User: The target is the bacterial cell division protein ZapA: MRSFNLKILGTEVSFKSEADHDTVERAKTLVEERYETLYSPGMPISKEKLLTFLVLGLADDYLQTAEKLQALEERLQRLTMRVEGCTEDPAAPQE

The starting minibinder is: DLYYYRLAEYAERQLRELGGEALEEMAEYLRKLYRLAEEIRRSGDEEERDALIRRFRWLFAVVMDYVNDKRQ

A model of the two together, with the target as the first chain:
Amino acid sequence: MRSFNLKILGTEVSFKSEADHDTVERAKTLVEERYETLYSPGMPISKEKLLTFLVLGLADDYLQTAEKLQALEERLQRLTMRVEGCTEDPAAPQE
Amino acid sequence: DLYYYRLAEYAERQLRELGGEALEEMAEYLRKLYRLAEEIRRSGDEEERDALIRRFRWLFAVVMDYVNDKRQ
């Protein structure tokens, strides 16, 4: 269990987690980079709305990545099955 | 090839219809949209291009939400 004290998007949070420190820091960096895309000083849009769009954008990224991962796993499964079938066929003796 | 540039132009026209004050308030957002459109056009890496497109899409949503709010 590790203790974390972060300042993220102007808010301080403290918590305990089994997460690696590097993982948490990378997550913070990602969130702040995506926020900078949506943010502009003096903007006439509330921070609450901006955070809503940020959360939606991160959820969209997650779903896109999850779908790509699943597709890759299925492709690897199909390739593995073809290799095993090919090996099994040539190994069958013709007597 | 110029699709995202045309979307940025659409956002600009929507802001101009609201008036000069709205266009001025969102000037930095329009600059960001045009910059992203150009980065998308120049991107050679498909994964990076896809990420840029998603960033453009959400920034565009922010701009259009502002436009819709002002029309009410």

Expert: All structures and outcomes here are computed predictions, not measurements, and real binding may differ.

User: I'm thinking about glutamate in place of Arg55 and phenylalanine in place of Trp58 for the binder. Worth it?

Expert: Probably not; binding is predicted to fall. Glutamate removes a like charge near target Arg34 but only grazes Thr37. Phenylalanine keeps part of tryptophan's packing, yet loses target Phe53 and the hydrogen bond to Asp60. The starting design remains the reference.

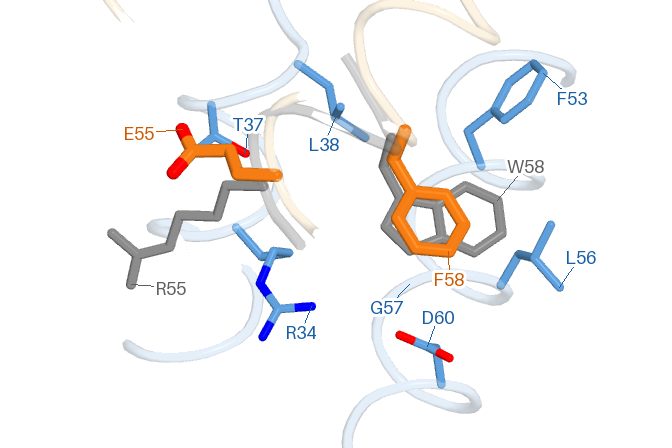
Phenylalanine in place of Trp58 and glutamate in place of Arg55 (old gray, new orange), near target Arg34, Phe53 and Asp60 (blue). Dashes in these pictures mark polar contacts in a single prediction; the discussion ignores those that don't recur across predictions.

User: Where does a variant with tyrosine in place of Lys32 and methionine in place of Arg54 land relative to the reference?

Expert: Below it, with no reliable pose predicted. Lys32 hydrogen-bonds to the target backbone at Glu36, Thr37 and Tyr39, and Arg54 pairs with target Asp61. Removing either positive charge may be costly.

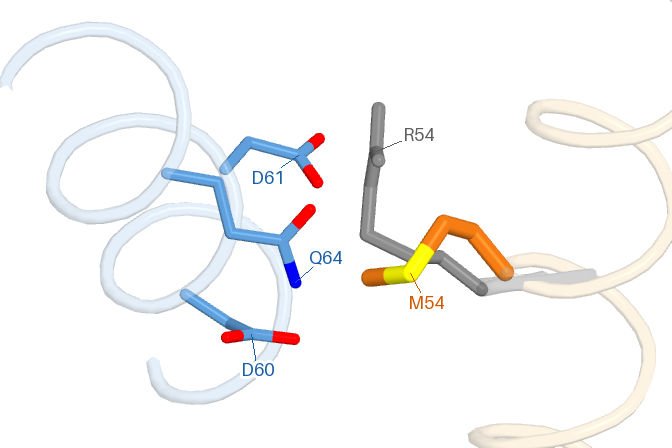
Methionine in place of Arg54, near target Asp60, Asp61 and Gln64.

User: What's the likely effect of threonine in place of Leu59 and proline in place of Asp69?

Expert: Likely a loss in binding, with uncertain placement. Leu59 rests on target Leu38, and Asp69 forms a salt bridge with target Lys49. Proline cannot form that bridge and may disturb the helix.

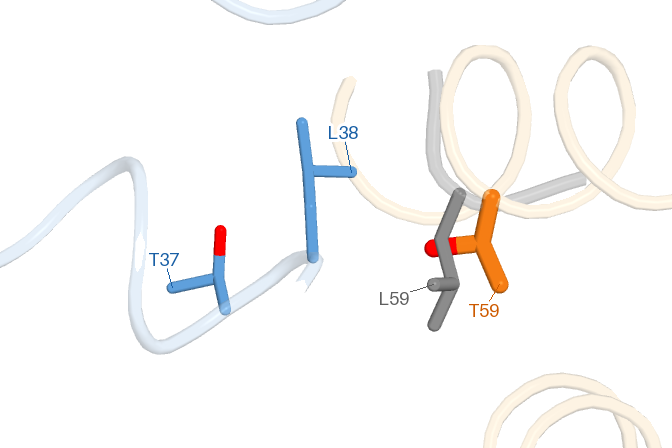
Threonine in place of Leu59, near target Thr37 and Leu38.

User: Do tyrosine in place of Met26 and serine in place of Arg55 make a weaker binder?

Expert: Yes, weaker in the prediction. Met26 lies against target Pro44 and Ile45, and Arg55 against Thr37. The variant has no dependable pose to show which mutation matters.

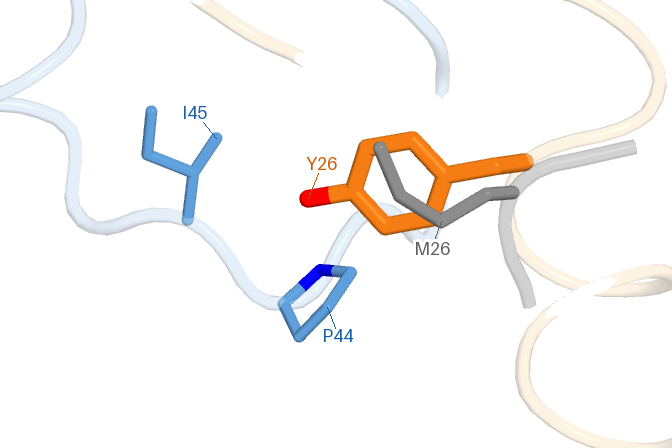
Tyrosine in place of Met26, near target Pro44 and Ile45.

User: Is isoleucine in place of Trp58, with leucine in place of Asp65, worth it?

Expert: Probably not; binding is predicted to fall sharply, and the pose is unclear. Isoleucine lacks the broad ring covering target Phe53, Leu56 and Gly57, while leucine cannot replace the salt bridge to target Lys49. Both may contribute.

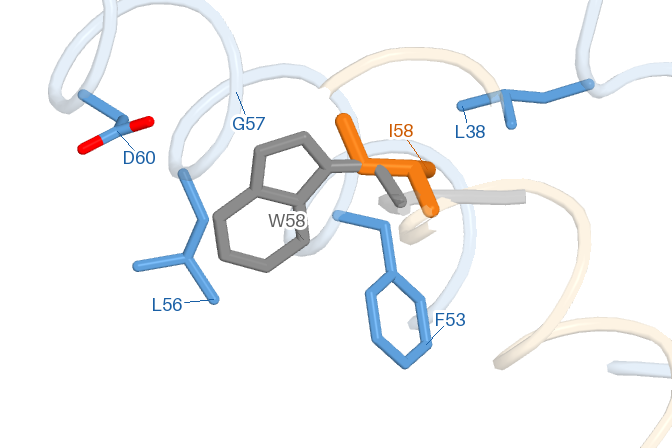
Isoleucine in place of Trp58, near target Phe53, Leu56 and Gly57.

User: Where does tryptophan in place of Leu59, with glutamate in place of Asp69, land?

Expert: Far below the reference, without a trustworthy predicted pose. Glutamate keeps the charge that pairs with target Lys49, so crowding by tryptophan near target Leu38 is a plausible, unproven cause.

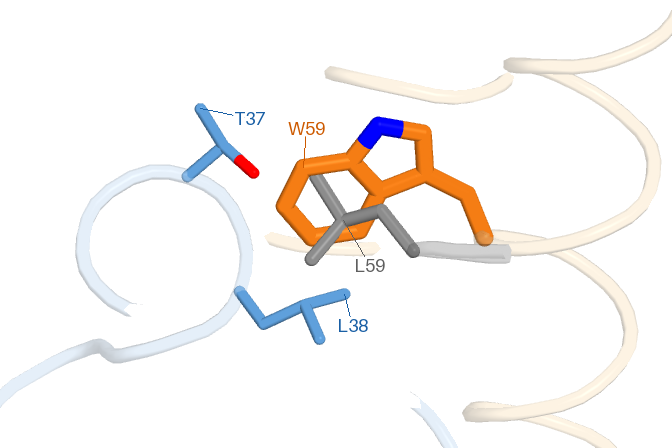
Tryptophan in place of Leu59, near target Thr37 and Leu38.

User: What should I expect from leucine in place of Arg55 and isoleucine in place of Val62?

Expert: No real change in predicted binding. Leucine still meets target Thr37, without a like charge beside Arg34. Isoleucine keeps target Phe53 and trades Leu50 for Leu38, one hydrophobic neighbor for another. Neither mutation is kept.

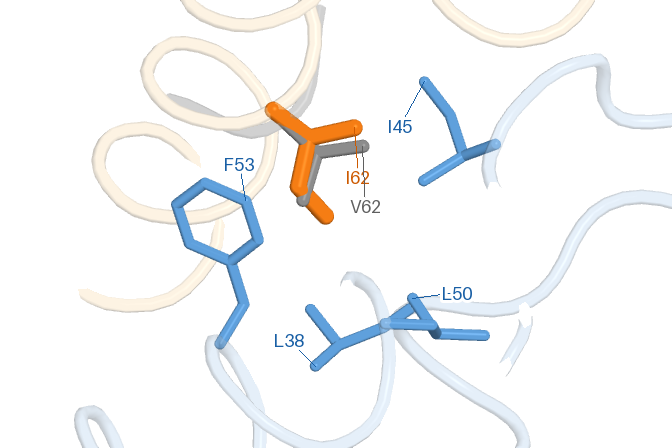
Isoleucine in place of Val62, near target Leu38, Leu50 and Phe53.

User: Do proline in place of Tyr29 and phenylalanine in place of Leu36 weaken binding?

Expert: No, it is predicted to be much stronger. Phenylalanine reaches target Thr37, where leucine had no steady contact. Proline keeps target Ser40 and Met43 but gives up tyrosine's packing and hydrogen bond with Leu38. The new ring contact may help, though neither mutation is tested alone. This becomes the reference.

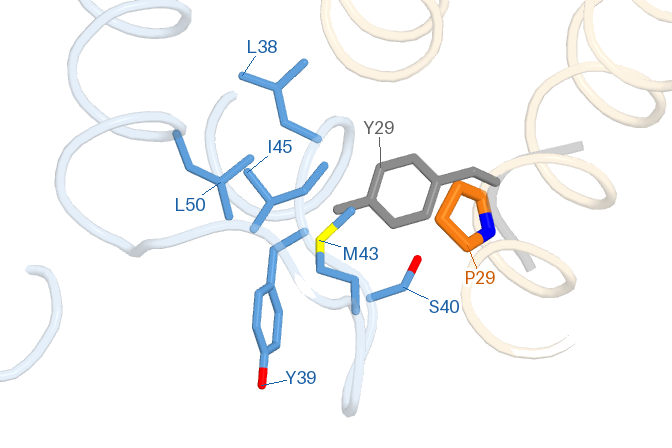
Proline in place of Tyr29, near target Leu38, Ser40 and Met43.

User: How about methionine in place of Trp58 and isoleucine in place of Asp65? Worthwhile?

Expert: Probably not; a large drop is predicted. Methionine keeps target Leu56 and Gly57 but misses Phe53 and Asp60. Isoleucine still touches target Phe53 but forfeits the Lys49 salt bridge.

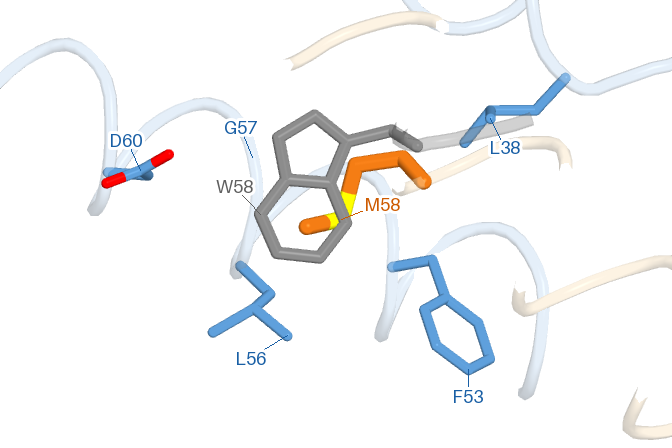
Methionine in place of Trp58, near target Phe53, Leu56 and Asp60.

User: Where does a variant with alanine in place of both Glu25 and Leu59 land?

Expert: Above the reference in predicted binding, so it takes over. Ala25 still meets target Pro44, while Ala59 only brushes Leu38, where leucine packed. Binder Glu47 gains a salt bridge with target Lys68, so smaller side chains may let the helix settle differently.

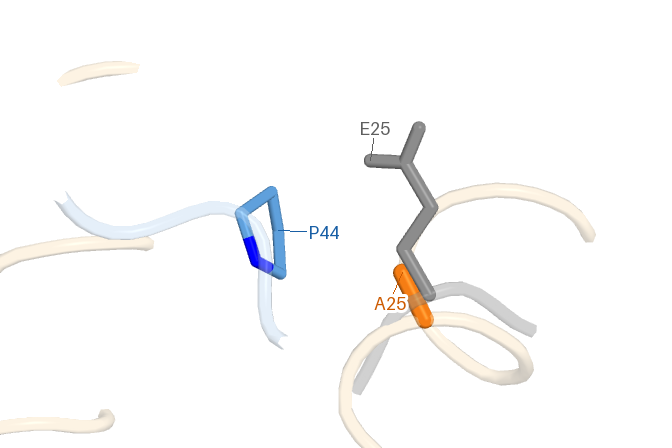
Alanine in place of Glu25, beside target Pro44.

User: What's the likely effect of methionine in place of Ala59 and phenylalanine in place of Val62?

Expert: A large predicted loss. Methionine packs more fully against target Thr37 and Leu38, and phenylalanine adds Met43 and Ile45. However, binder Met26, Pro29 and Lys32 lose contacts with the target's loop, suggesting that the bulk displaces their helix.

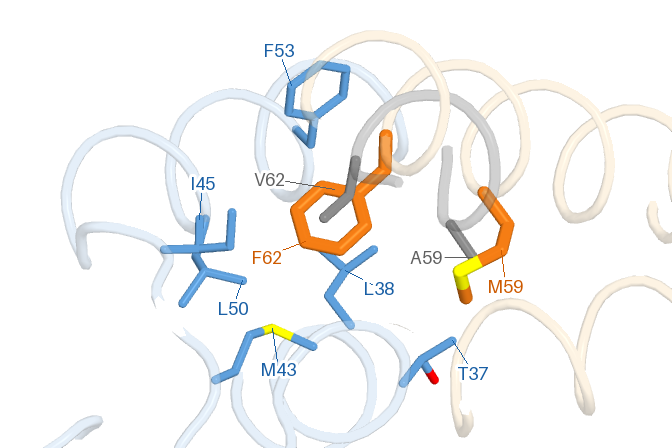
Phenylalanine in place of Val62 and methionine in place of Ala59, near target Leu38, Met43 and Phe53.

User: Do glutamine in place of Glu28 and lysine in place of Ala61 make the binder weaker?

Expert: Yes, much weaker by prediction, with no convincing pose. Glu28 lies against target Ser40, and Ala61 against Phe53. A long, charged lysine may suit that aromatic surface poorly.

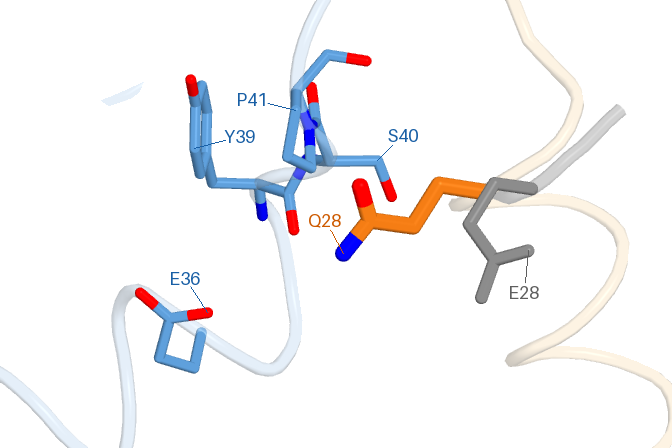
Glutamine in place of Glu28, overlaid on the reference pose near target Tyr39 and Ser40.

User: Are glycine in place of Pro29 and phenylalanine in place of Arg55 worth trying?

Expert: Probably not; binding is predicted to fall steeply. Glycine loses proline's contacts with target Ser40 and Met43. Phenylalanine lies against target Arg34 and Thr37 but cannot make the salt bridge Arg55 now has with Asp61.

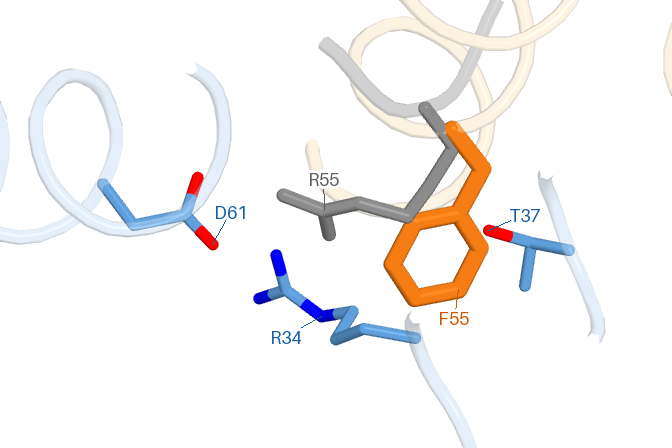
Phenylalanine in place of Arg55, near target Arg34, Thr37 and Asp61.

User: Where does tyrosine in place of Asp65, with serine in place of Asp69, land?

Expert: On par in the predictions, so the reference stays. Both salt bridges to target Lys49 disappear, but tyrosine's packing on target Ile45, Lys49 and Phe53 may compensate.

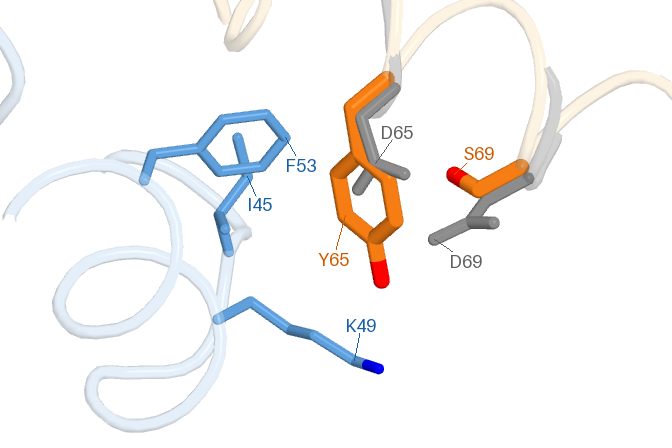
Tyrosine in place of Asp65 and serine in place of Asp69, near target Ile45, Lys49 and Phe53.

User: What are tryptophan in place of Phe36 and histidine in place of Arg57 likely to do?

Expert: A loss in binding is expected. Tryptophan preserves the contact with target Thr37, but histidine drops a salt bridge to Asp60. Binder Arg55 also parts from target Asp61.

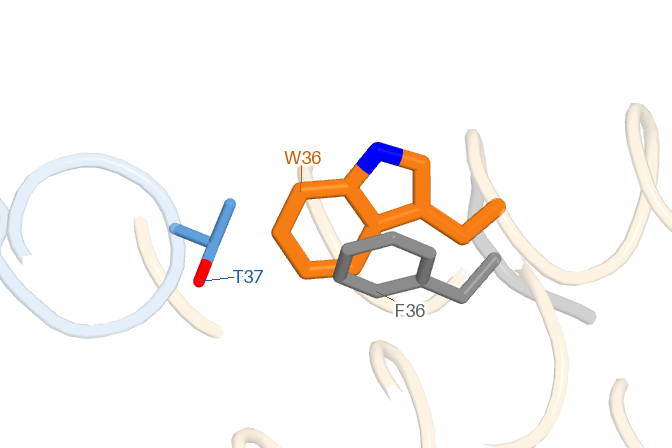
Tryptophan in place of Phe36, beside target Thr37.

User: Would glutamate in place of Arg55 and valine in place of Ala59 weaken binding?

Expert: Yes, greatly, according to the prediction. Both sit against target Thr37, but salt bridges to target Asp60, Asp61 and Lys68 are lost. Asp61 may repel glutamate where it attracted arginine.

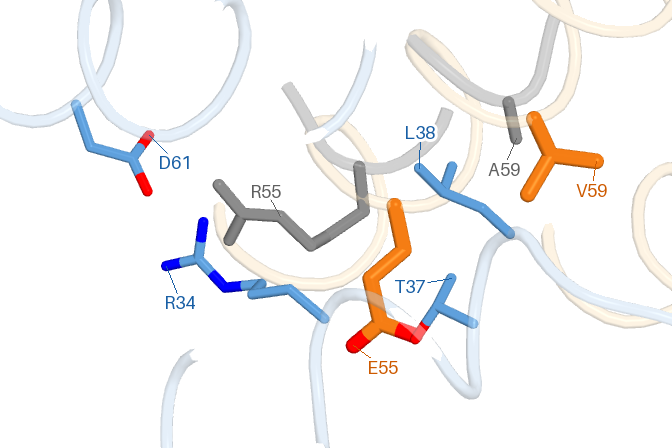
Glutamate in place of Arg55 and valine in place of Ala59, near target Arg34, Thr37 and Asp61.

User: I'm considering tyrosine in place of Met26 and aspartate in place of Glu47. Worth it?

Expert: Probably, yes. A gain is predicted, making this the reference. Tyrosine keeps target Pro44 and exchanges Ile45 for Met43. Asp47 retains the bridge to target Lys68, joined by binder Asp50. The same tyrosine fared worse alongside Ser55, so context seems to matter.

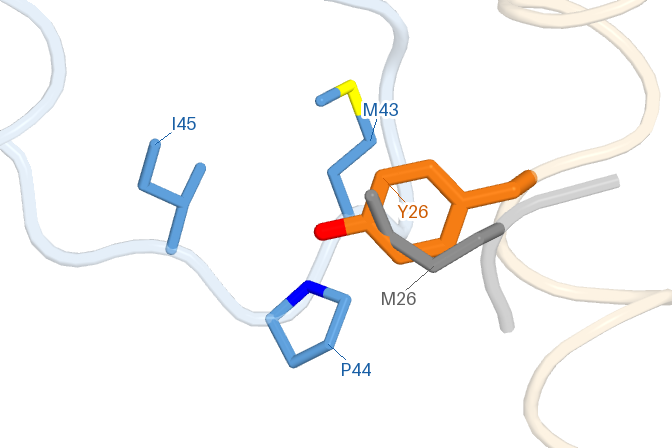
Tyrosine in place of Met26, near target Met43, Pro44 and Ile45.

User: Where does tyrosine in place of Lys32, with asparagine in place of Trp58, land?

Expert: Far below the reference, with no reliable placement predicted. Lysine's hydrogen bonds to target Glu36, Tyr39 and Ser40 are probably disrupted, and small, polar asparagine is unlikely to cover tryptophan's patch.

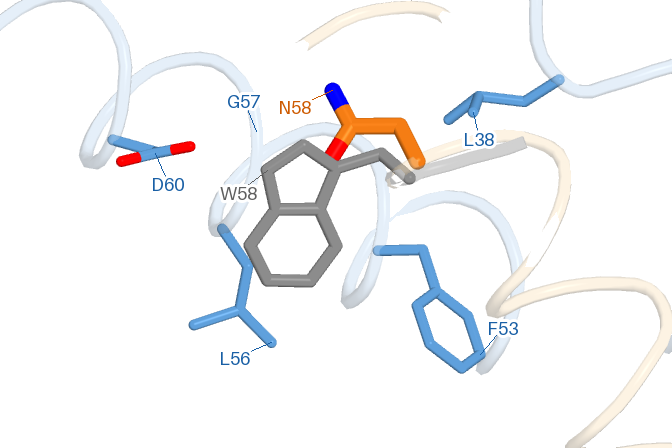
Asparagine in place of Trp58, overlaid on the reference pose near target Phe53, Leu56 and Asp60.

User: What's the likely effect of methionine in place of Phe36 and lysine in place of Trp58?

Expert: A large predicted loss, again with uncertain placement. The rings against target Thr37 and Phe53 are both gone, and lysine would bring charge to a largely nonpolar patch.

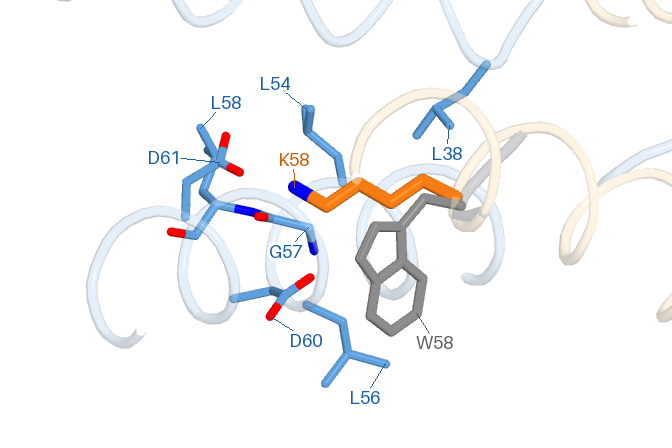
Lysine in place of Trp58, overlaid on the reference pose near target Leu56, Gly57 and Asp60.

User: Which design is best overall?

Expert: The one carrying Ala25, Tyr26, Pro29, Phe36, Asp47 and Ala59, predicted to bind far better than the start: DLYYYRLAEYAERQLRELGGEALEAYAEPLRKLYRFAEEIRRSGDEDERDALIRRFRWAFAVVMDYVNDKRQ

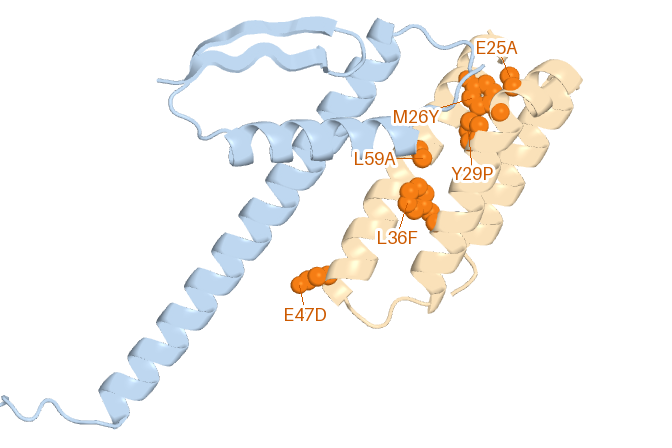
The final complex, with the target pale blue, the binder pale orange and mutated side chains as orange spheres.

User: What does ZapA want from a binder?

Expert: Because the mutations come in pairs, individual roles are inferred. The predictions most consistently favor tryptophan at binder position 58, covering target Phe53, Leu56 and Gly57 and hydrogen-bonding to Asp60. On the neighboring helix, they favor Phe36 against target Thr37, Lys32 as a hydrogen-bond donor, and Pro29 and Tyr26 along the target loop from Ser40 to Pro44.

They also favor matching charges, with binder arginines at 54, 55 and 57 near target Asp60 and Asp61, and acids at 47 and 50 facing target Lys68. The bridges to target Lys49 appear replaceable when tyrosine packs there.

Binder position 59 seems best kept small, and 62 modest and hydrophobic, like valine or isoleucine. The predictions argue against adding bulk at both, putting lysine at 61 or glutamate at 55, and replacing Trp58.